# A helical minibinder for a DNA repair methyltransferase

Our target is methylated-DNA--[protein]-cysteine S-methyltransferase from Catenibacterium, possibly just one domain of it. Enzymes of this family repair DNA by transferring an alkyl group onto their own cysteine.

Here is the target sequence: MEYIKKYQSPIGNITMASDGESLIGLWFEDDKYYADILKEPVEQDLPVFDQTIAWLNLYFDGIVPNFCPPIKMQGTPFQRMIWTIIQHIPYGETITYGDIAKAIAKYGNKKEMSAQAVGGAIGHNHIALIIPSHRVIGSKGNLKGYASGVEKKKKLLLFEKASVINSSMRIDTRLA

And here is the 71-residue binder we start from: SKEAREEVAALPAEILKNPKRTQKEIIQLLKEEKAKSTDPEVKALLQDLIDKSEEQNPNEARIILILFIMQ

Backbone model:
């Protein structure tokens, strides 16, 4: 059974989805692949949605959540590898598609890995924000793309940077 | 072996907890663990991680560790 719940964020409406126990989807409504894994979802309250809402409330308050709702990555083995890698990108930081491609090639003793294949997997992320695909960028600061559009990606990145700066300034002011 | 990989994986997992670690710090921690071990299989796995990480930037080195843990 597939369940959904809506969430109103400062930068657009979000739909969350679950199989009853784990979060399987989190999309802005303008996401290119919005709800593509769902067939006949039913709107219903669930404990996992309460946890996801708590996470989203903290995130949009500029606070890094110290917990994660239970998630289930639905994809190919390659997609899940990429999504697991990007889960490790810290709040307010970025890595490049090239960083990922080079590391995978080196780990597998290959000359190269397709950055296009990496980008394809990142673009099919089903769980926005929690799997932070917006934190992967091109070289020289080029944002490249995002499932909900480059403008939203820019807003998310600027928001995270501002939150880190504001937290550091408050801490520095109190210590001074 | 599976047992050796699981033993080694504890160090990458601990390293990844601090996202501010430099590439040099990552390599140093791997070398220190290699020096402590008497198991040739563990030493070989750690040397492979060292070799793969030495010519990478910190982001690439961290991704190498993630990939090792996932195997």
């Amino acid at each position: 059974m597939e369940y959904i719940k809506k969430y109103q964020s400062p930068i657009g409406n979000i739909t969350m989805a679950s199989d009853g126990e784990s979060l399987i989807g989190l999309w802005f409504e303008d996401d290119k692949y919005y709800a593509d894994i769902l067939k006949e979802p039913v709107e219903q309250d669930l404990p996992v949605f309460d946890q996801t809402i708590a996470w989203l409330n903290l995130y949009f308050d500029g606070i890094v959540p110290n917990f994660c709702p239970p998630i289930k990555m639905q994809g190919t083995p390659f997609q899940r590898m990429i999504w697991t890698i990007i889960q490790h990108i810290p709040y307010g930081e970025t890595i490049t598609y090239g960083d990922i491609a080079k590391a995978i090639a080196k780990y597998g003793n290959k000359k190269e890995m397709s950055a296009q294949a990496v980008g394809g997997a990142i673009g099919h992320n089903h769980i926005a924000l929690i799997i932070p695909s917006h934190r992967v960028i091109g070289s020289k600061g080029n944002l490249k793309g995002y499932a909900s559009g480059v403008e939203k990606k820019k807003k998310l990145l600027l928001f995270e940077k501002a939150s880190v700066i504001n937290s550091s300034m408050r801490i520095d002011t109190r210590l001074a | 072996s599976k047992e050796a990989r699981e033993e080694v994986a504890a160090l990458p997992a601990e390293i990844l907890k601090n996202p501010k670690r430099t590439q040099k710090e990552i390599i140093q921690l791997l070398k220190e663990e290699k020096a402590k071990s008497t198991d040739p299989e563990v030493k070989a796995l750690l040397q492979d991680l060292i070799d793969k990480s030495e010519e990478q930037n910190p982001n690439e080195a961290r991704i190498i560790l993630i990939l090792f843990i996932m195997q």

The site is mostly helical. The target offers a nonpolar patch made of M81, I85, I100, A103 and I104, bordered by Y107 and the charged D99, K102 and K106, with a loop carrying P90 and E93 alongside. The binder lays its fourth helix across this surface.

All the structures and effects we discuss are model predictions, untested by experiment. A script chooses the substitutions, always in the binder, and each design is built from and compared with the incumbent, the best design so far.

## The P90 loop and the fourth helix

We begin with P19Y, and predicted affinity increases. The proline, in a binder loop, rests against the target's P90. Tyrosine keeps that contact and extends to E93, while the binder's Q56 picks up the target's K106. An aromatic ring is a good partner for proline, and its extra reach plausibly helps. Y19 joins the incumbent.

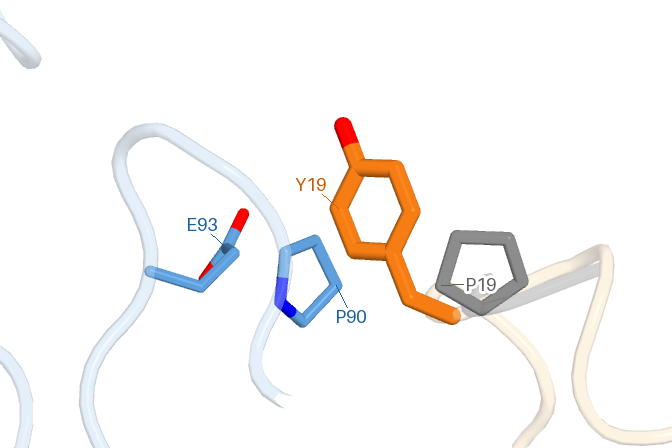
P19Y beside target P90 and E93, with the old side chain gray, the new one orange and target residues blue. Only one of the repeated predictions is pictured each time, with dashes for its possible hydrogen bonds; only those that persist from model to model count as bonds in the text.

Next come D51E, E60T, L67V and F68Q together, and predicted binding is far weaker. There is no reliable pose to inspect. In the incumbent, D51 and F68 only graze the target, E60 lies against its D99 and K102, and L67 nestles among its M81, I85, I104 and Y107. A shorter valine might underfill that patch, but we cannot separate the four effects.

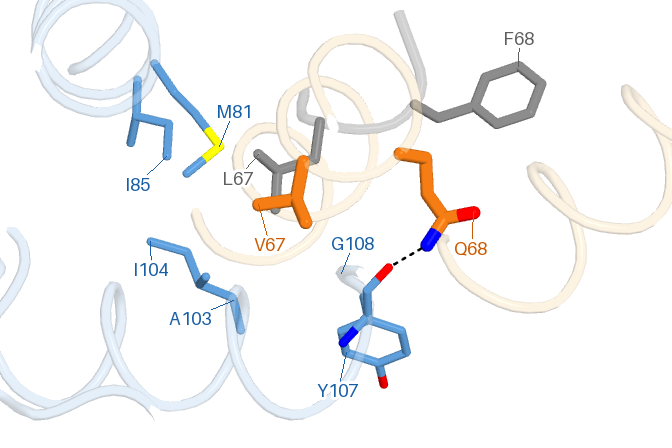
L67V and F68Q with target M81, I85, I104 and Y107.

E60Q on its own gives a poorer predicted binder. Removing a negative charge next to the target's D99 sounds sensible, yet glutamine leaves D99 and K102 for A103. Some contacts form elsewhere, but the binder's N57 loses its hydrogen bond to D99, and the Y19 contact with E93 disappears. Those rearrangements may outweigh any relief from repulsion.

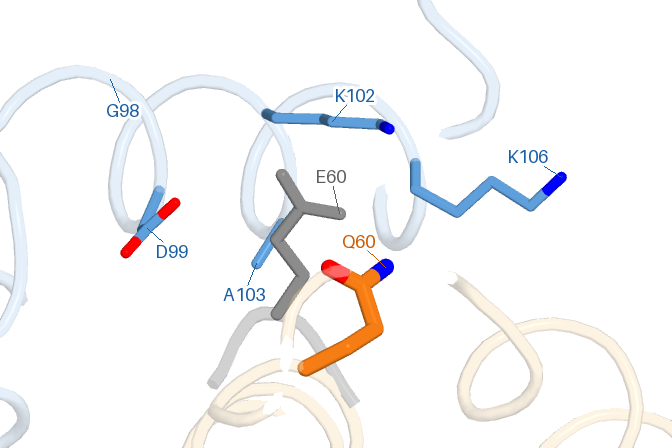
E60Q near target D99, K102 and A103.

With R5Y, L16I, E60D and F68V, predicted affinity decreases sharply. Three of these positions only brush the target's Y107 or H88. At the fourth, aspartate keeps the negative charge on a shorter side chain, which might be awkward beside D99. No trustworthy pose emerges, so the cause stays open.

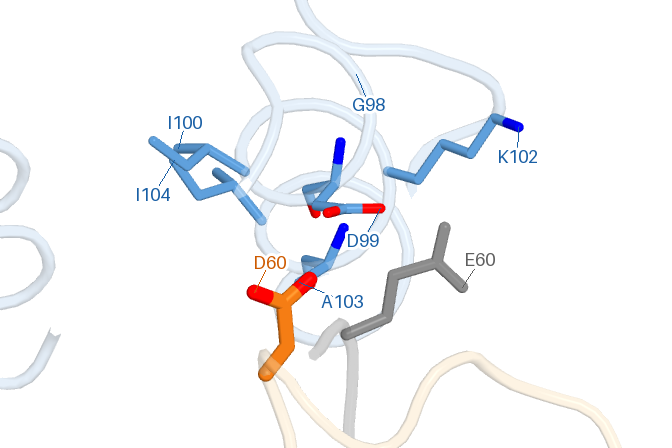
E60D, laid onto the earlier design's pose, near target D99, K102 and A103.

## The lysines and the edges of the site

Q56M is predicted to strengthen binding. In the loop before the binder's fourth helix, glutamine touches only the target's K106, whereas methionine contacts both K102 and K106. Remember that a lysine has a long hydrocarbon stem beneath its charge, and a flexible nonpolar side chain is probably well suited to lying across two of them. We carry M56 forward.

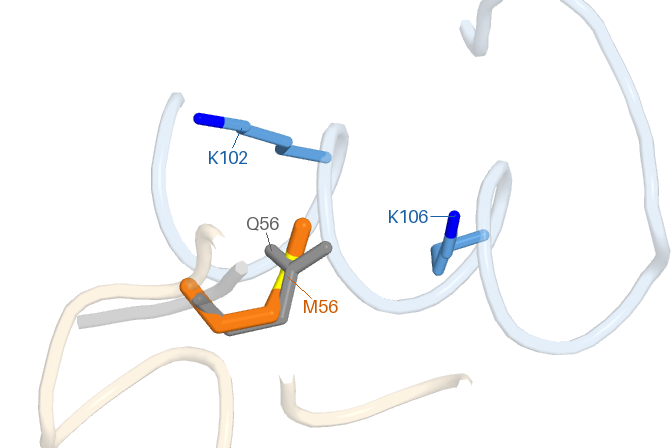
Q56M with target K102 and K106.

After M70Q, predicted affinity is essentially unchanged. Near the end of the fourth helix, methionine touches the target's M81 and T84, and glutamine retains only T84. This edge apparently tolerates a polar side chain of similar length. The incumbent keeps its methionine.

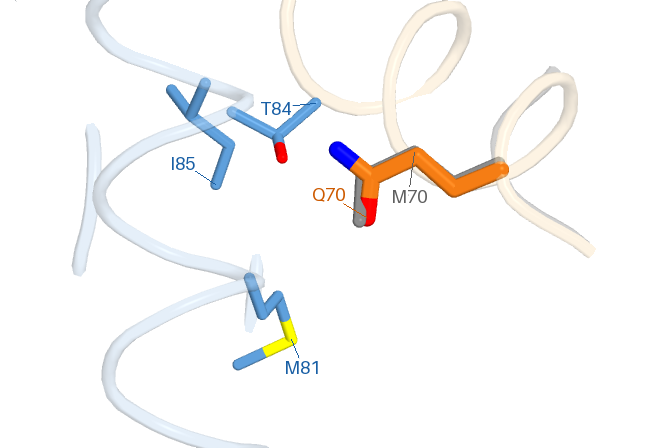
M70Q beside target M81 and T84.

R5K likewise leaves predicted binding about the same. Arginine reaches from the binder's first helix to hydrogen-bond with the target's Y107, while lysine makes no lasting contact. That bond seems to contribute little, and the incumbent stands.

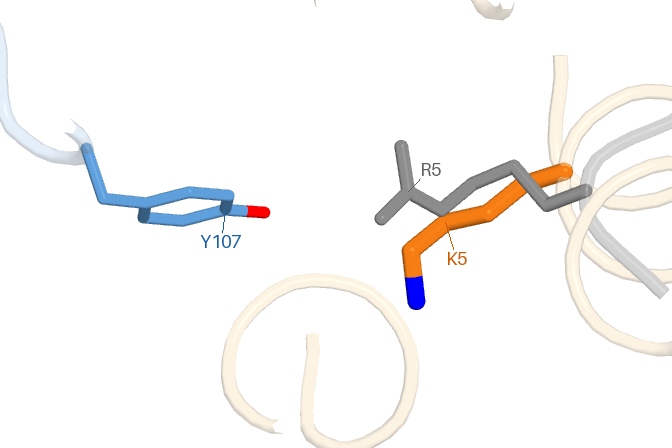
R5K near target Y107.

Combining K52P, E55R, I64N and M70Q yields a much poorer predicted binder. P52 gives up the target's K106, and proline may also distort the binder's third helix. R55 finds no stable partner, N64 loses A103 and K106, and the unchanged M56 slips off both lysines. Q70 does hydrogen-bond to T84 and the backbone of M81. Since M70Q alone is neutral, suspicion falls on the other three, though on none in particular.

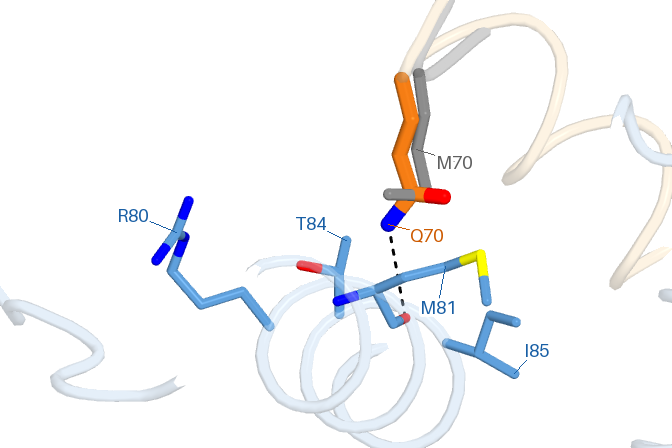
M70Q with target M81, T84 and I85.

For K52A alone, predicted binding is weaker. The binder's lysine lies along the target's K106 and Y107, whereas alanine scarcely reaches K106. Removing a positive charge near another lysine brings no net benefit, so the long stem is probably what counts.

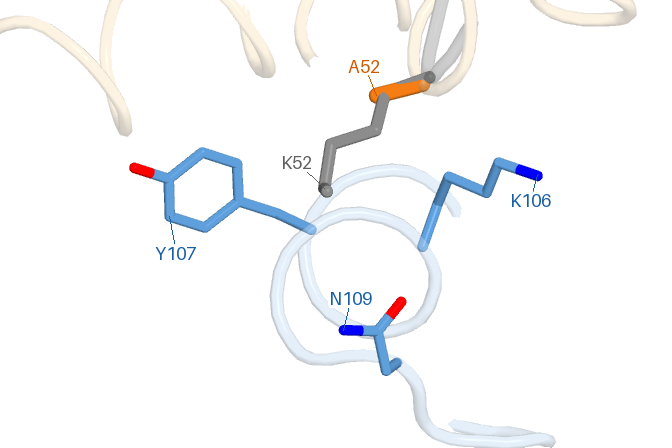
K52A near target K106 and Y107.

Now take Y19V, M56V, M70W and Q71W: predicted affinity decreases. The tryptophans, at the binder's C-terminus, add contacts with the target's R80 and M81. But V19 no longer reaches E93, V56 no longer reaches K102, and the binder's E60 loses a salt bridge that it makes with K102 in the incumbent. Added bulk at one edge apparently fails to repay the losses elsewhere.

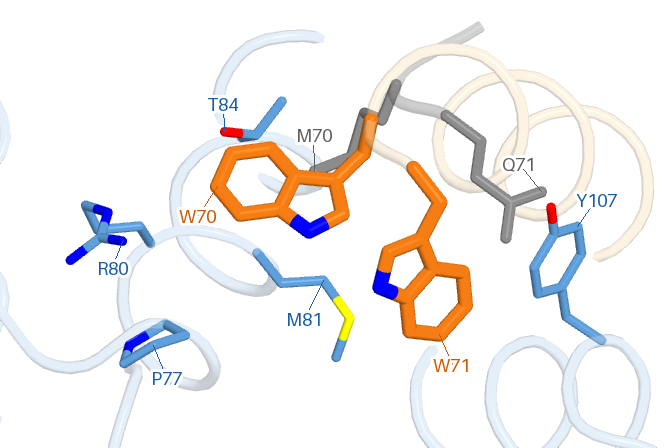
M70W and Q71W with target R80, M81, T84 and Y107.

I64L is predicted to weaken binding. Isoleucine, in the fourth helix, fits against the target's A103, K106 and Y107, and leucine keeps only Y107. The binder's M56 also loses K102, although E55 gains a salt bridge to K106. These side chains are isomers, so the position of the branch seems to matter.

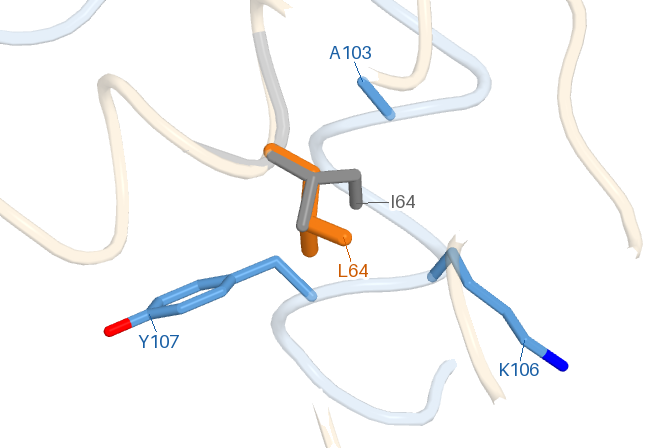
I64L with target A103, K106 and Y107.

## Around D99 and E93

E60F makes a far poorer predicted binder. Glutamate sits uncomfortably close to the target's D99, but it also pairs with K102. Phenylalanine forfeits that salt bridge and settles against K102, A103 and K106, while the binder's M56 loses both lysines and N59 loses its packing on D99. The ring appears to take the surface that methionine was using.

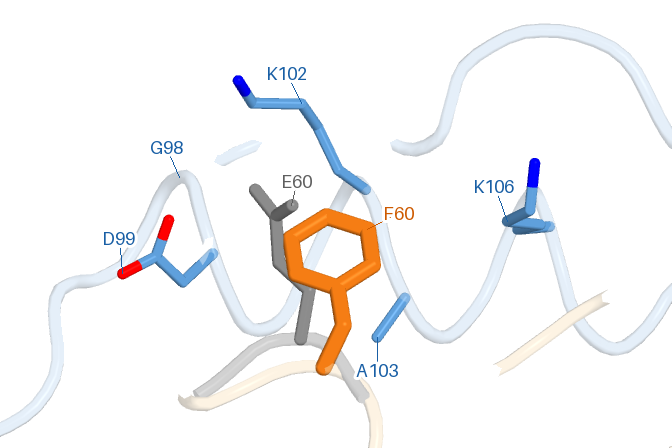
E60F near target D99, K102, A103 and K106.

With Y19H, we see no real change in predicted affinity. Histidine still rests on the target's P90 and trades packing against E93 for a hydrogen bond to it. Either aromatic ring seems to serve, and Y19 stays.

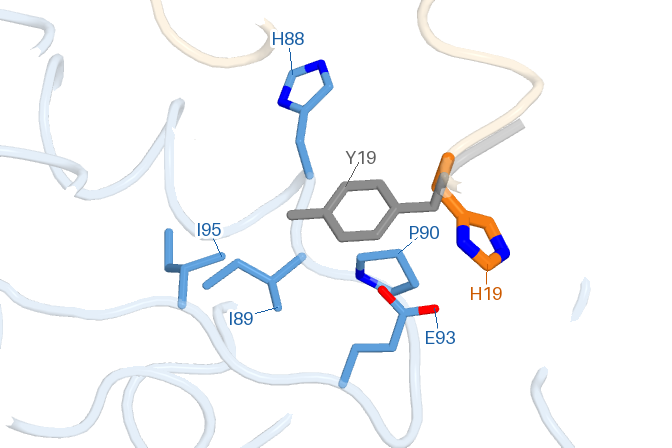
Y19H with target P90 and E93.

Predicted binding is much weaker when K52Y, N57H, N59L and E60N arrive together. No dependable pose is found. In the incumbent, K52 lies on the target's K106 and Y107, N57 and N59 both hydrogen-bond to D99, and E60 pairs with K102. Disturbing that whole polar cluster is a plausible cause, though no substitution can be singled out.

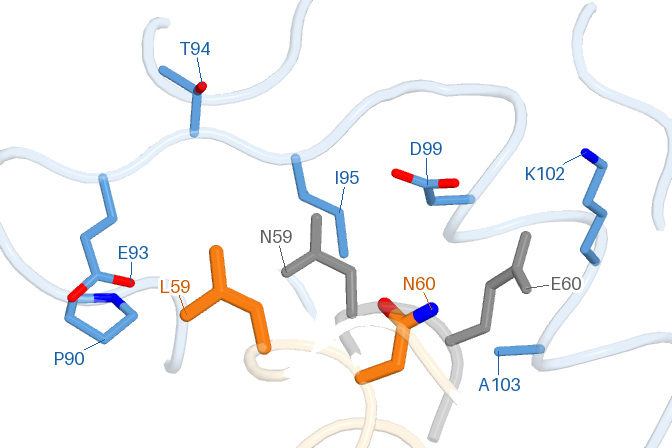
N59L and E60N near target I95, D99 and K102.

N57Y by itself is predicted to weaken binding greatly. The small asparagine in the binder's loop hydrogen-bonds to the target's D99, whereas tyrosine only skims D99 and K102. Its neighbor N59 loses D99 too, and M56 loses K102. We can infer that N57 helps hold this whole stretch in place.

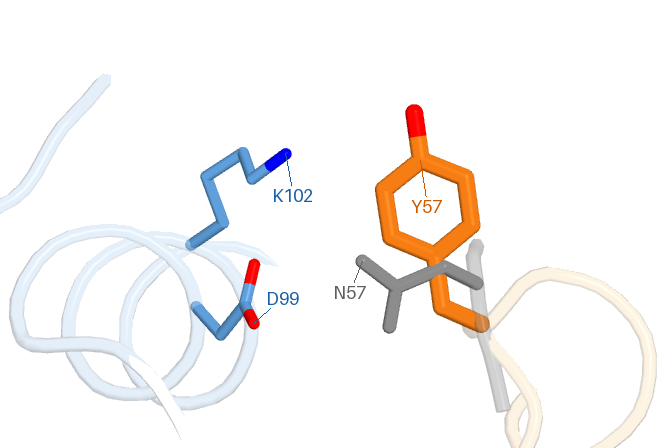
N57Y near target D99 and K102.

With E55D, P58D, E60Q and M70Q, predicted affinity increases. Where E55 hardly meets the target, D55 forms a salt bridge with its K106. Q60 gives up the salt bridge to K102 but stays against it, and replaces repulsion from D99 with a hydrogen bond. Q70 bonds to the backbone of M81, and the binder's F68 settles on Y107. Position 58 has no persistent target contact before or after.

Notice that E60Q alone was unfavorable, before M56 arrived, and M70Q alone was neutral. Context evidently matters, and we cannot credit any one substitution. All four enter the incumbent.

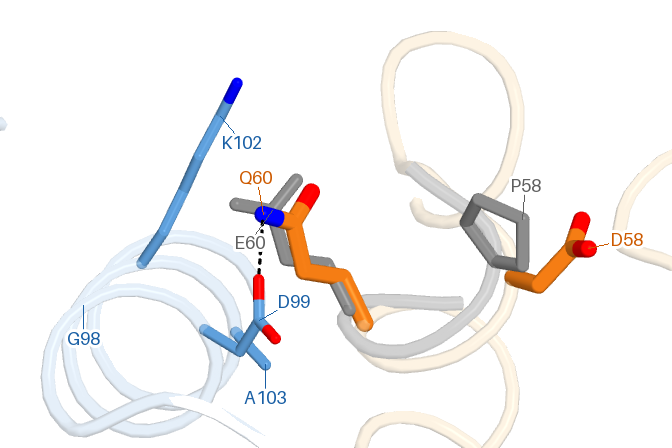
E60Q and P58D with target D99, K102 and A103.

## What this surface asks of a binder

That design is the best overall, combining P19Y, E55D, Q56M, P58D, E60Q and M70Q. It is a far better predicted binder than our starting point, and its interface is modelled with confidence.

Its sequence is: SKEAREEVAALPAEILKNYKRTQKEIIQLLKEEKAKSTDPEVKALLQDLIDKSEDMNDNQARIILILFIQQ

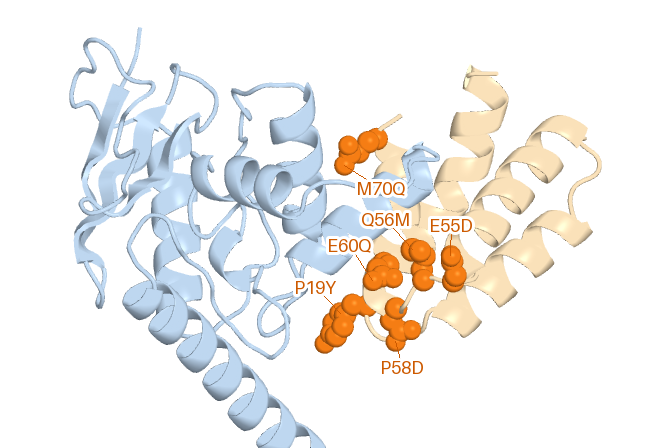
The whole final complex, with the target pale blue, the binder pale orange and side chains that differ from the start as orange spheres.

So what do the predictions favor? At the center, the binder's I63, I64, I66 and L67 cover the target's nonpolar surface. Of these, only position 64 is probed alone, and it prefers isoleucine to leucine. Against the target's K102, K106 and Y107, the models favor long side chains, namely the binder's K52 and M56, with D55 offering a complementary charge. An aromatic ring at binder position 19 suits the target's P90, while positions 5 and 70 look more forgiving.

Around the target's D99, the favored pattern is a cluster of amides: N57, N59 and, in the right company, Q60. The predictions argue against bulky rings at binder positions 57 and 60, against trimming K52 to alanine, and against gaining a contact at the expense of the neighbors that hold D99 and the two lysines.